A lysine near the end of a helix lies at the heart of this site on SdhE, an FAD assembly factor from Rickettsiales, with aromatic side chains and glutamates nearby. The binder is a nanobody, numbered sequentially along its chain rather than by an antibody scheme. Every structure and outcome here is computed, and none is measured.

Target: MDQNNLKKKLLYQSTHRGCKELDIILGGFAEKFLMKLESKSTLDYQELLNAQDNDIYEWITKKKIPPKKYDTEILKEIISYNTKQHEKKL

Starting nanobody: QVQLVESGGGLVQSGDSLRLSCTASGRTSNILAMGWYRQAPGKRRELVADINSDGDTNYADSVKGRFTISRDNTKDTVYLQMNSLKPEDTAVYYCNAVIRGTFDEYWGKGTQVTVSS

The two are predicted to dock like this:
């Protein structure tokens, strides 16, 4: 699958989780930055989206430490981005 | 901190070509992607083209086949070759850079491109 087709699939998955909190967090991130990601980060993001929604939410909001499989540069970046967006609202 | 300086804009006729340049300076080692956005009067700023650190490119459908983004060997300068220009391409073109890790964005001041019929 070429990178553009993969990224289109991931954008859809990011905006259609069925959980309002994740649709906002992942959808918002993906709409702005997914098309700019390097190949490794794209593949790691794909793997992240295969995890259960509750786990993803708890990792992004720092309620749990992610397992090594998901403890990637892109997840750390999404955590940092989400934290910064929250601070701007204060 | 990154500063972006655009050059190469101007007034041309329909069918002409232009080449835009944007040079990044400052803390450029963490740039994830650089690219070009444009904004016509009364319209939203839209992506034209970008290139990431892997060399992957993306283009707006409206410019695909006519515009080409590239960069020099240092990866601090990007170029937008704009061929077969149309009046609809008239806009201020802004250089953009996105920083790895933070996803902070930096913007140039913009350069005017005007295409007369």
């Amino acid at each position: 699958m070429d990178q553009n087709n993969l990224k289109k699939k991931l954008l859809y998955q990011s905006t259609h989780r069925g959980c309002k909190e994740l649709d906002i967090i992942l959808g918002g991130f993906a709409e702005k930055f997914l098309m700019k990601l390097e190949s490794k980060s794209t593949l790691d993001y794909q793997e992240l989206l295969n995890a259960q929604d509750n786990d993803i939410y708890e990792w992004i909001t720092k309620k749990k430490i992610p397992p090594k499989k998901y403890d990637t540069e892109i997840l750390k970046e999404i955590i940092s981005y989400n934290t910064k967006q929250h601070e701007k609202k204060l | 901190q990154v500063q972006l300086v655009e050059s190469g804009g101007g007034l041309v006729q329909s069918g002409d070509s232009l080449r835009l340049s944007c040079t990044a300076s400052g803390r450029t080692s963490n740039i994830l992607a650089m690219g070009w956005y444009r904004q016509a009067p009364g319209k939203r700023r839209e992506l034209v083209a970008d290139i990431n650190s892997d060399g992957d490119t993306n283009y707006a459908d409206s410019v695909k086949g006519r515009f080409t983004i590239s960069r020099d060997n240092t990866k601090d300068t990007v170029y937008l070759q704009m061929n077969s220009l149309k009046p609809e391409d008239t806009a201020v073109y802004y250089c953009n850079a996105v920083i790895r890790g933070t996803f902070d964005e930096y913007w140039g001041k913009g350069t005017q491109v005007t295409v007369s019929s």

That lysine, K36, is held by the binder's D50 and Y37 and flanked by its A33 and V98. CDR2 follows the target's loop through L37 and E38, while CDR3 lies across the helices carrying the target's F29, F33, E77 and Y81. Each mutant is made from the running best and compared with it.

F103L, in CDR3, greatly improves predicted binding and becomes the running best. Leucine keeps the phenylalanine's contacts with the target's F29, F33 and E77 but gives up L37 and Y81. Meanwhile, the binder's R100 gains a salt bridge to the target's E77, and the backbone of its T102 bonds to S80. The smaller hydrophobe may let the whole loop settle better.

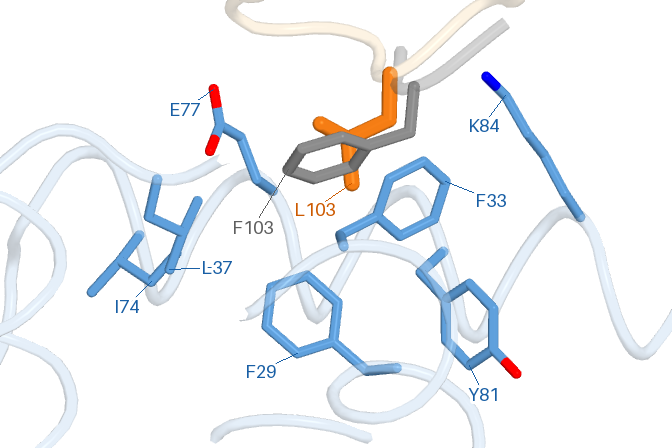
F103L among the target's F29, F33, E77 and Y81, with the old side chain gray, the new one orange and target residues blue. Throughout, dashed lines are the polar contacts of just the one model drawn; some don't hold up in repeat predictions, and the text doesn't count them.

D104N leaves predicted binding about the same and is not kept. This CDR3 residue trades a salt bridge with the target's K84 for a hydrogen bond, so a neutral polar partner seems sufficient.

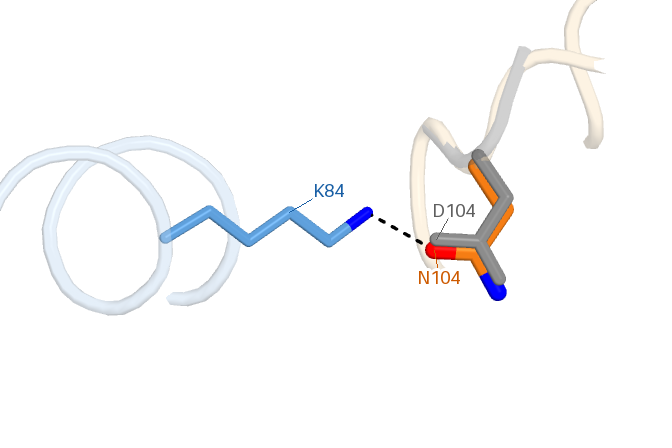
D104N beside the target's K84.

D54E, in CDR2, outperforms in silico and is carried forward. Aspartate already touches the target's E38 and bonds to the backbone of S39. The longer glutamate also rests against S39 and bonds to its side chain, although the binder's N58 loses its bond to the target's M35, and R100 its bridge to E77. With gains and losses mixed, the cause is uncertain.

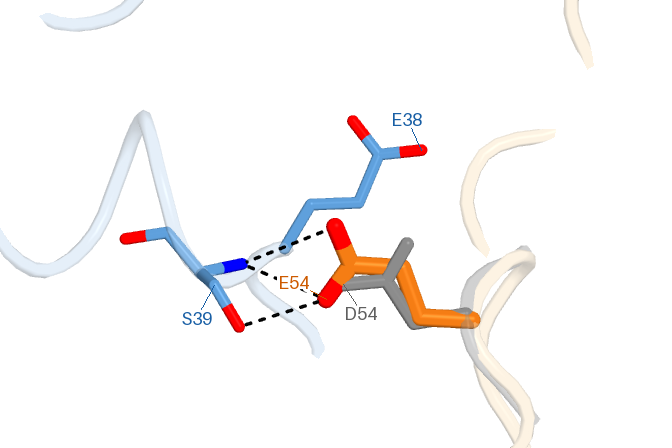
D54E with the target's E38 and S39.

With L103R, predicted binding is sharply reduced. The complex can no longer be modelled with confidence, so its contacts cannot be read. A long, charged side chain probably suits the target's F29 and F33 poorly.

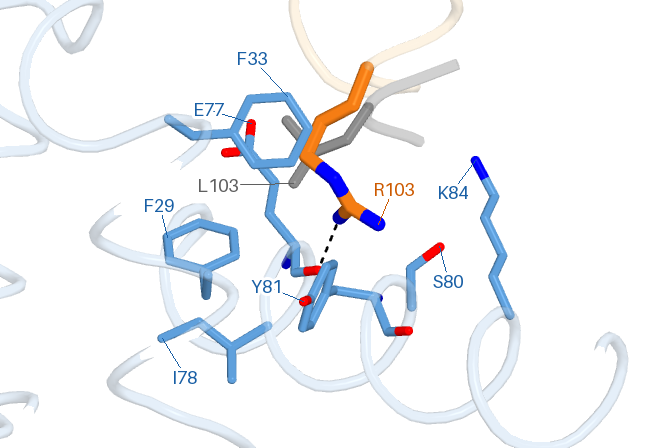
L103R near the target's F29, F33, E77 and Y81.

L103N is predicted to bind far worse. Asparagine still touches the target's F33 and bonds to the backbone of E77, but loses F29. Since it is close to leucine in size, the position appears to need nonpolar character as well as fit.

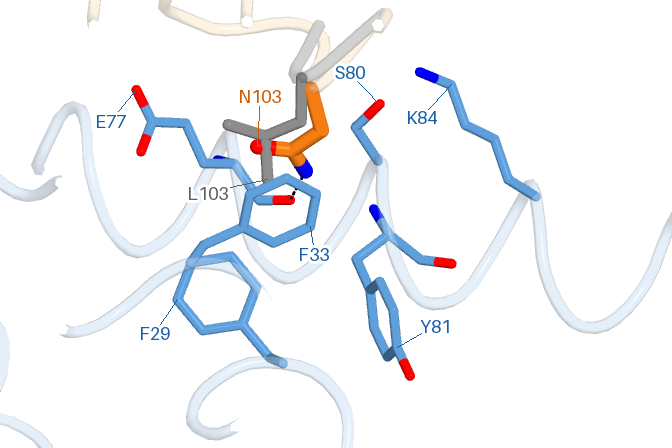
L103N with the target's F29, F33 and E77.

E54Y underperforms in silico. Tyrosine lies against the target's E38 but leaves S39. The binder's L32 and S53 lose E38 and its N52 loses L37, while N58 and R100 gain polar contacts. The ring may be awkward to accommodate beside this loop.

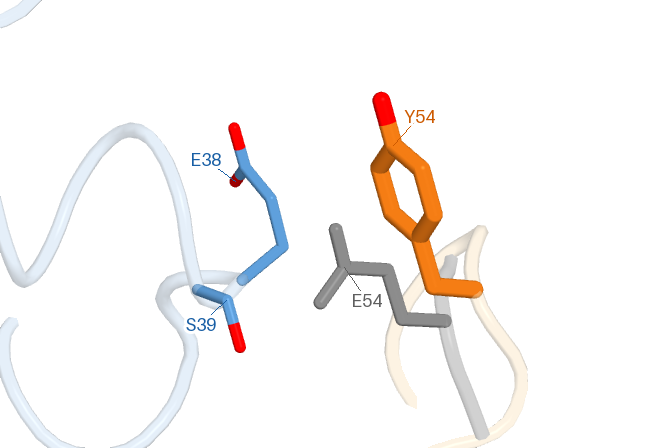
E54Y next to the target's E38 and S39.

R100L, in CDR3, is expected to hurt considerably. Arginine forms a salt bridge with the target's E38, whereas leucine only grazes E38 and E77. The binder's E54 also ends up close to the like-charged E38, so the substitution probably removes both an attraction and a counterweight to nearby negative charge.

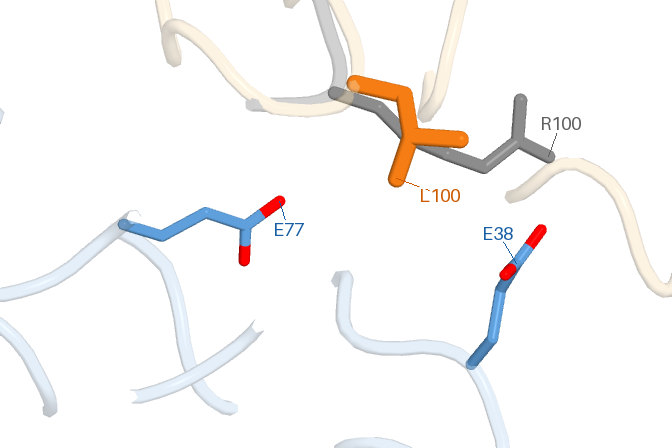
R100L with the target's E38 and E77.

Predicted binding drops steeply with R100W. Tryptophan finds packing against the target's L37, I74 and E77, but the bridge to E38 disappears, as does the bond from the binder's T102 to S80. Added surface does not seem to replace the positive charge.

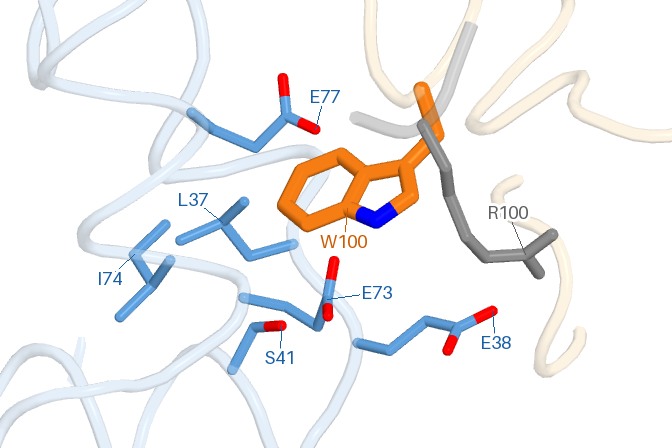
R100W among the target's L37, E38, I74 and E77.

L32E, in CDR1, is predicted to bind worse. The glutamate still lies against the target's E38 but brings its charge near E77, and the binder's N52 loses its bond to the backbone of K36. Repulsion from this acidic surface is the likely cost.

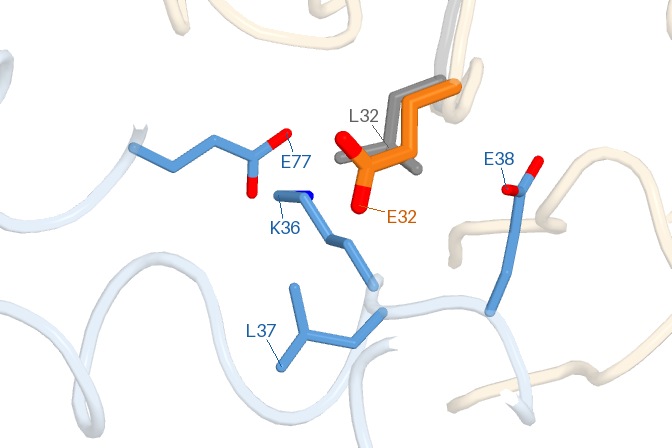
L32E near the target's K36, E38 and E77.

E54A leaves predicted binding essentially unchanged, so glutamate stays. Alanine loses the target's S39 and scarcely reaches E38, and the surrounding contacts shift just as they do with tyrosine. The bonds to S39 therefore look dispensable, and tyrosine's penalty may come from bulk. Glutamate's edge over aspartate could reflect a less awkwardly placed charge, though the contacts do not settle this.

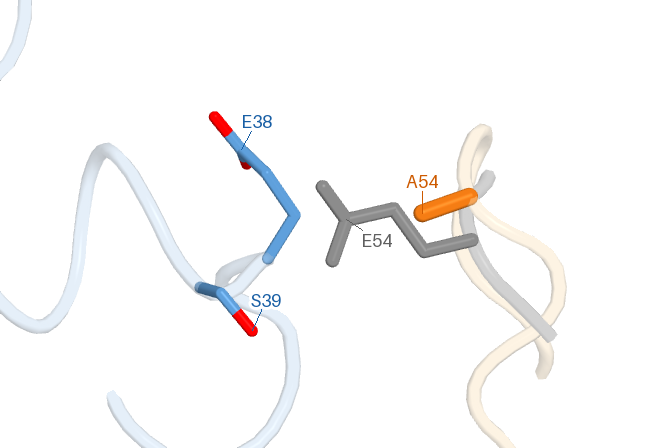
E54A beside the target's E38 and S39.

E105I makes no clear difference in silico and is set aside. This CDR3 position exchanges a salt bridge with the target's K32 for nonpolar contact with F33, apparently an even trade.

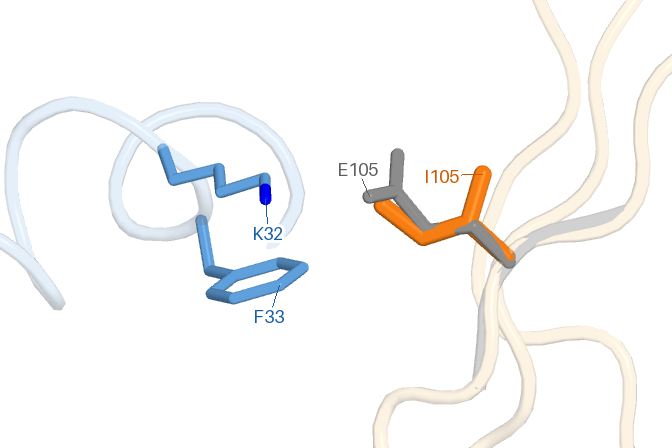
E105I with the target's K32 and F33.

S53N, in CDR2, reduces predicted binding. Asparagine keeps serine's hydrogen bond to the target's E38 and adds packing, while the binder's R100 gains links to S41, E73 and E77. These contacts do not explain the decline, a reminder that a busier interface need not be a better one.

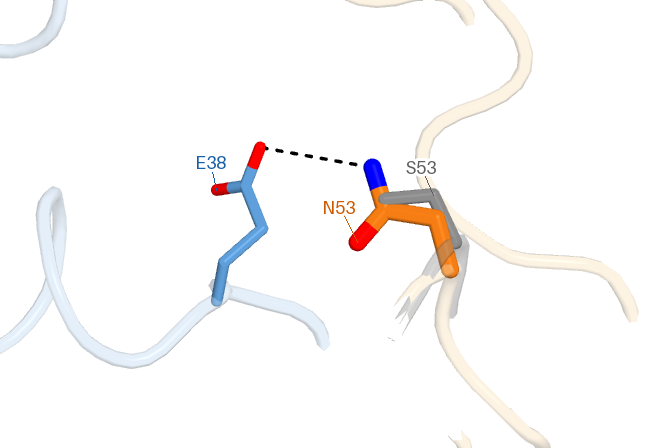
S53N beside the target's E38.

D50Q performs about as well as the running best in silico and is not adopted. In place of this CDR2 aspartate's salt bridge to the target's K36, glutamine lies along the lysine, hydrogen-bonds to it and reaches the backbone of M35. Together these may make up for the missing charge.

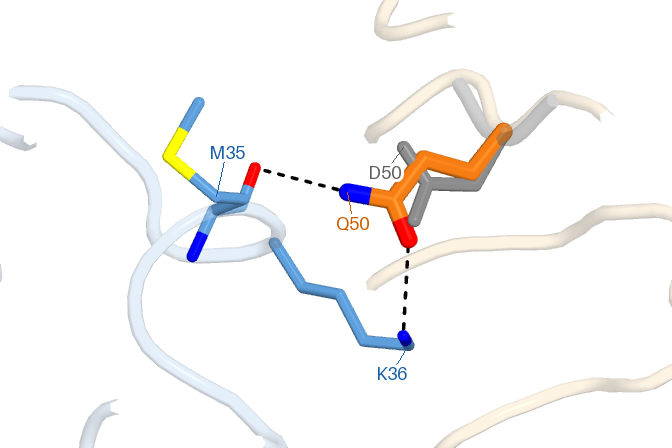
D50Q with the target's M35 and K36.

Predicted binding holds steady with S53M, and serine is retained. Methionine gives up the hydrogen bond to the target's E38 and hardly touches it. That bond thus seems optional, and size alone cannot account for the asparagine result.

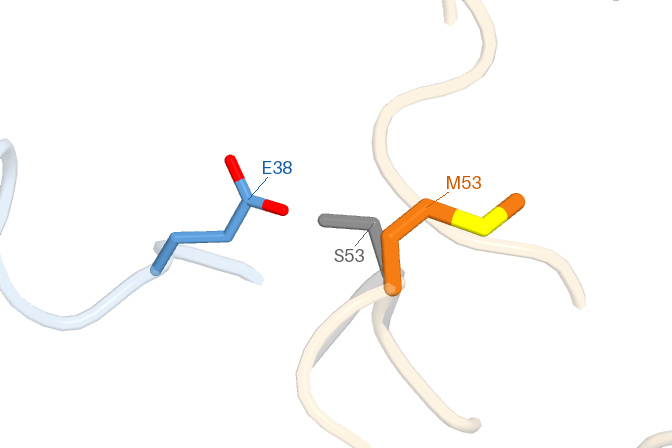
S53M near the target's E38.

G101V, in CDR3, is expected to help and joins the running best. Glycine offers only backbone bonds, to the target's E73 and E77. Valine rests its side chain on E73 and bonds through its backbone to E77 and S80, the latter previously held by the binder's T102. The neighbouring R100 also gains a salt bridge to E73. A compact, branched residue may both add packing and steady the loop.

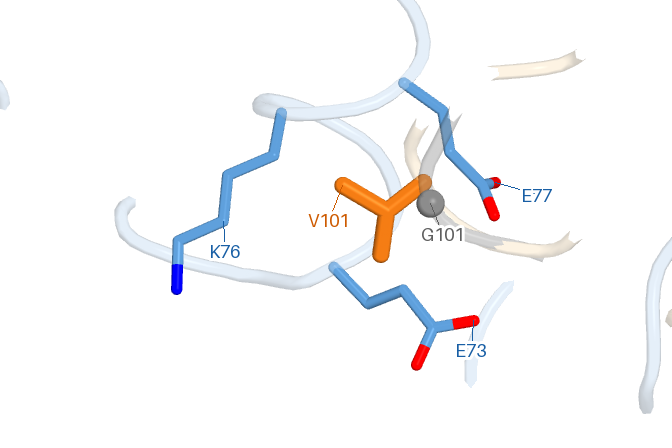
G101V with the target's E73, K76 and E77.

D56E is neutral for predicted binding and is left behind. The CDR2 aspartate just brushes the target's L37 and S39, while glutamate reaches K7 to form a salt bridge. Such a peripheral pair may gain little over contact with water.

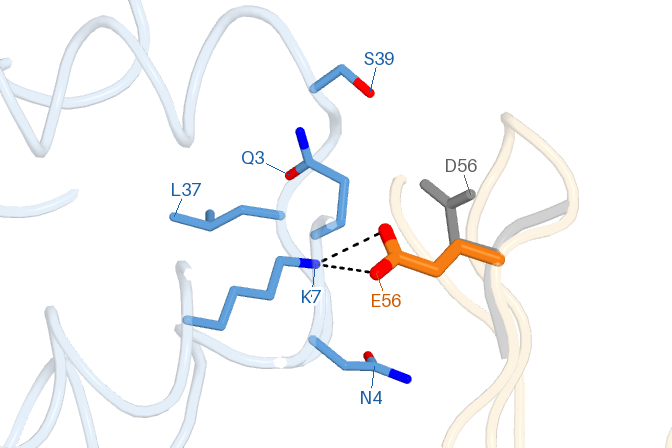
D56E near the target's K7, L37 and S39.

V101R underperforms the running best in silico. Arginine lies on the target's E73 and forms a salt bridge with it, but the binder's R100 loses its own bridge to E73, and the backbone bond to S80 goes too. The adjacent arginines may be competing for one partner.

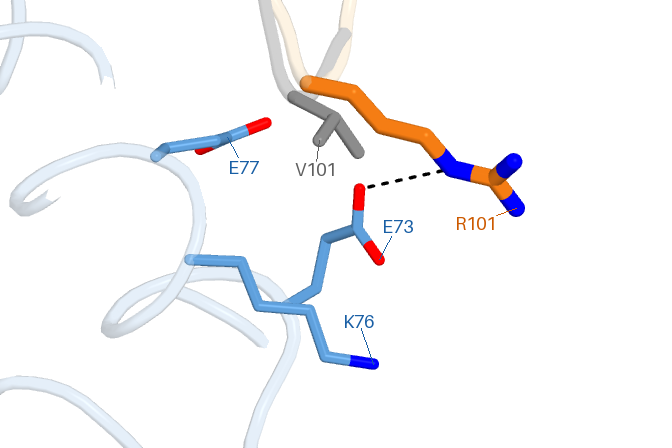
V101R with the target's E73, K76 and E77.

R100V is predicted to bind much worse. The bridges to the target's E38 and E73 vanish, leaving valine with only glancing contact with E73 and E77. As with leucine and tryptophan, an uncharged side chain seems unable to serve this acidic cluster.

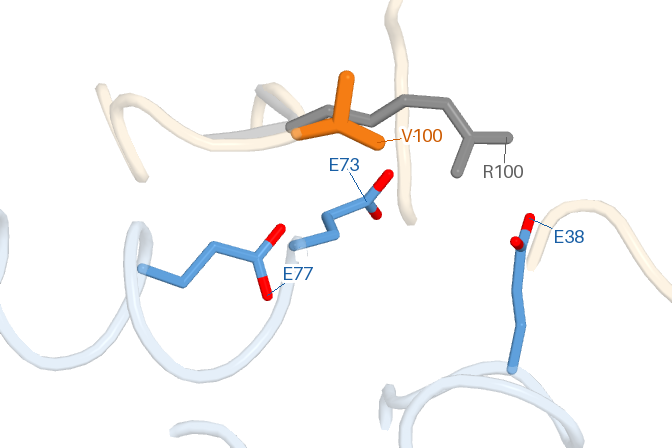
R100V among the target's E38, E73 and E77.

A33P, in CDR1, causes a large fall in predicted binding. Proline touches the target's K36 as alanine does, but the binder's V98 loses that lysine, while R100 gains links to S41 and E77. The contacts explain little here; proline's rigid ring and missing backbone NH may disturb the nanobody's local structure.

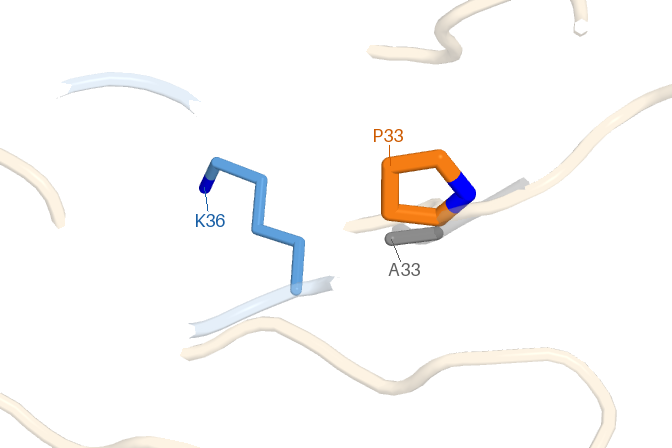
A33P beside the target's K36.

The best design overall is D54E/G101V/F103L, which is predicted to bind far better than the starting nanobody and has a confidently modelled interface.

Final nanobody: QVQLVESGGGLVQSGDSLRLSCTASGRTSNILAMGWYRQAPGKRRELVADINSEGDTNYADSVKGRFTISRDNTKDTVYLQMNSLKPEDTAVYYCNAVIRVTLDEYWGKGTQVTVSS

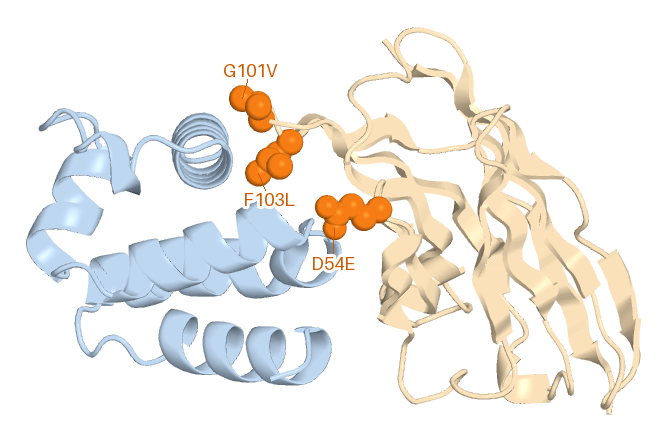
The final complex, with the target pale blue, the binder pale orange and the side chains that differ from the start shown as orange spheres.

The predictions favor a binder anchored by CDR3. Position 103 wants a medium-sized hydrophobe against the target's F29, F33 and Y81, with leucine preferred to phenylalanine and far ahead of asparagine or arginine. Position 100 wants arginine's reach and positive charge for the target's E38 and E73, and every nonpolar replacement tried is heavily penalized. At 101, compact valine against the target's E73 is favored over glycine or a second arginine.

Around the target's K36, the predictions favor keeping alanine at binder position 33 and accept either aspartate or glutamine at 50. Glutamate or alanine suits 54, and there is latitude at 56, 104 and 105, where making or breaking a salt bridge changes little. They argue against proline at 33, asparagine at 53, a bulky ring at 54, and negative charge at 32, where the binder faces the target's glutamates.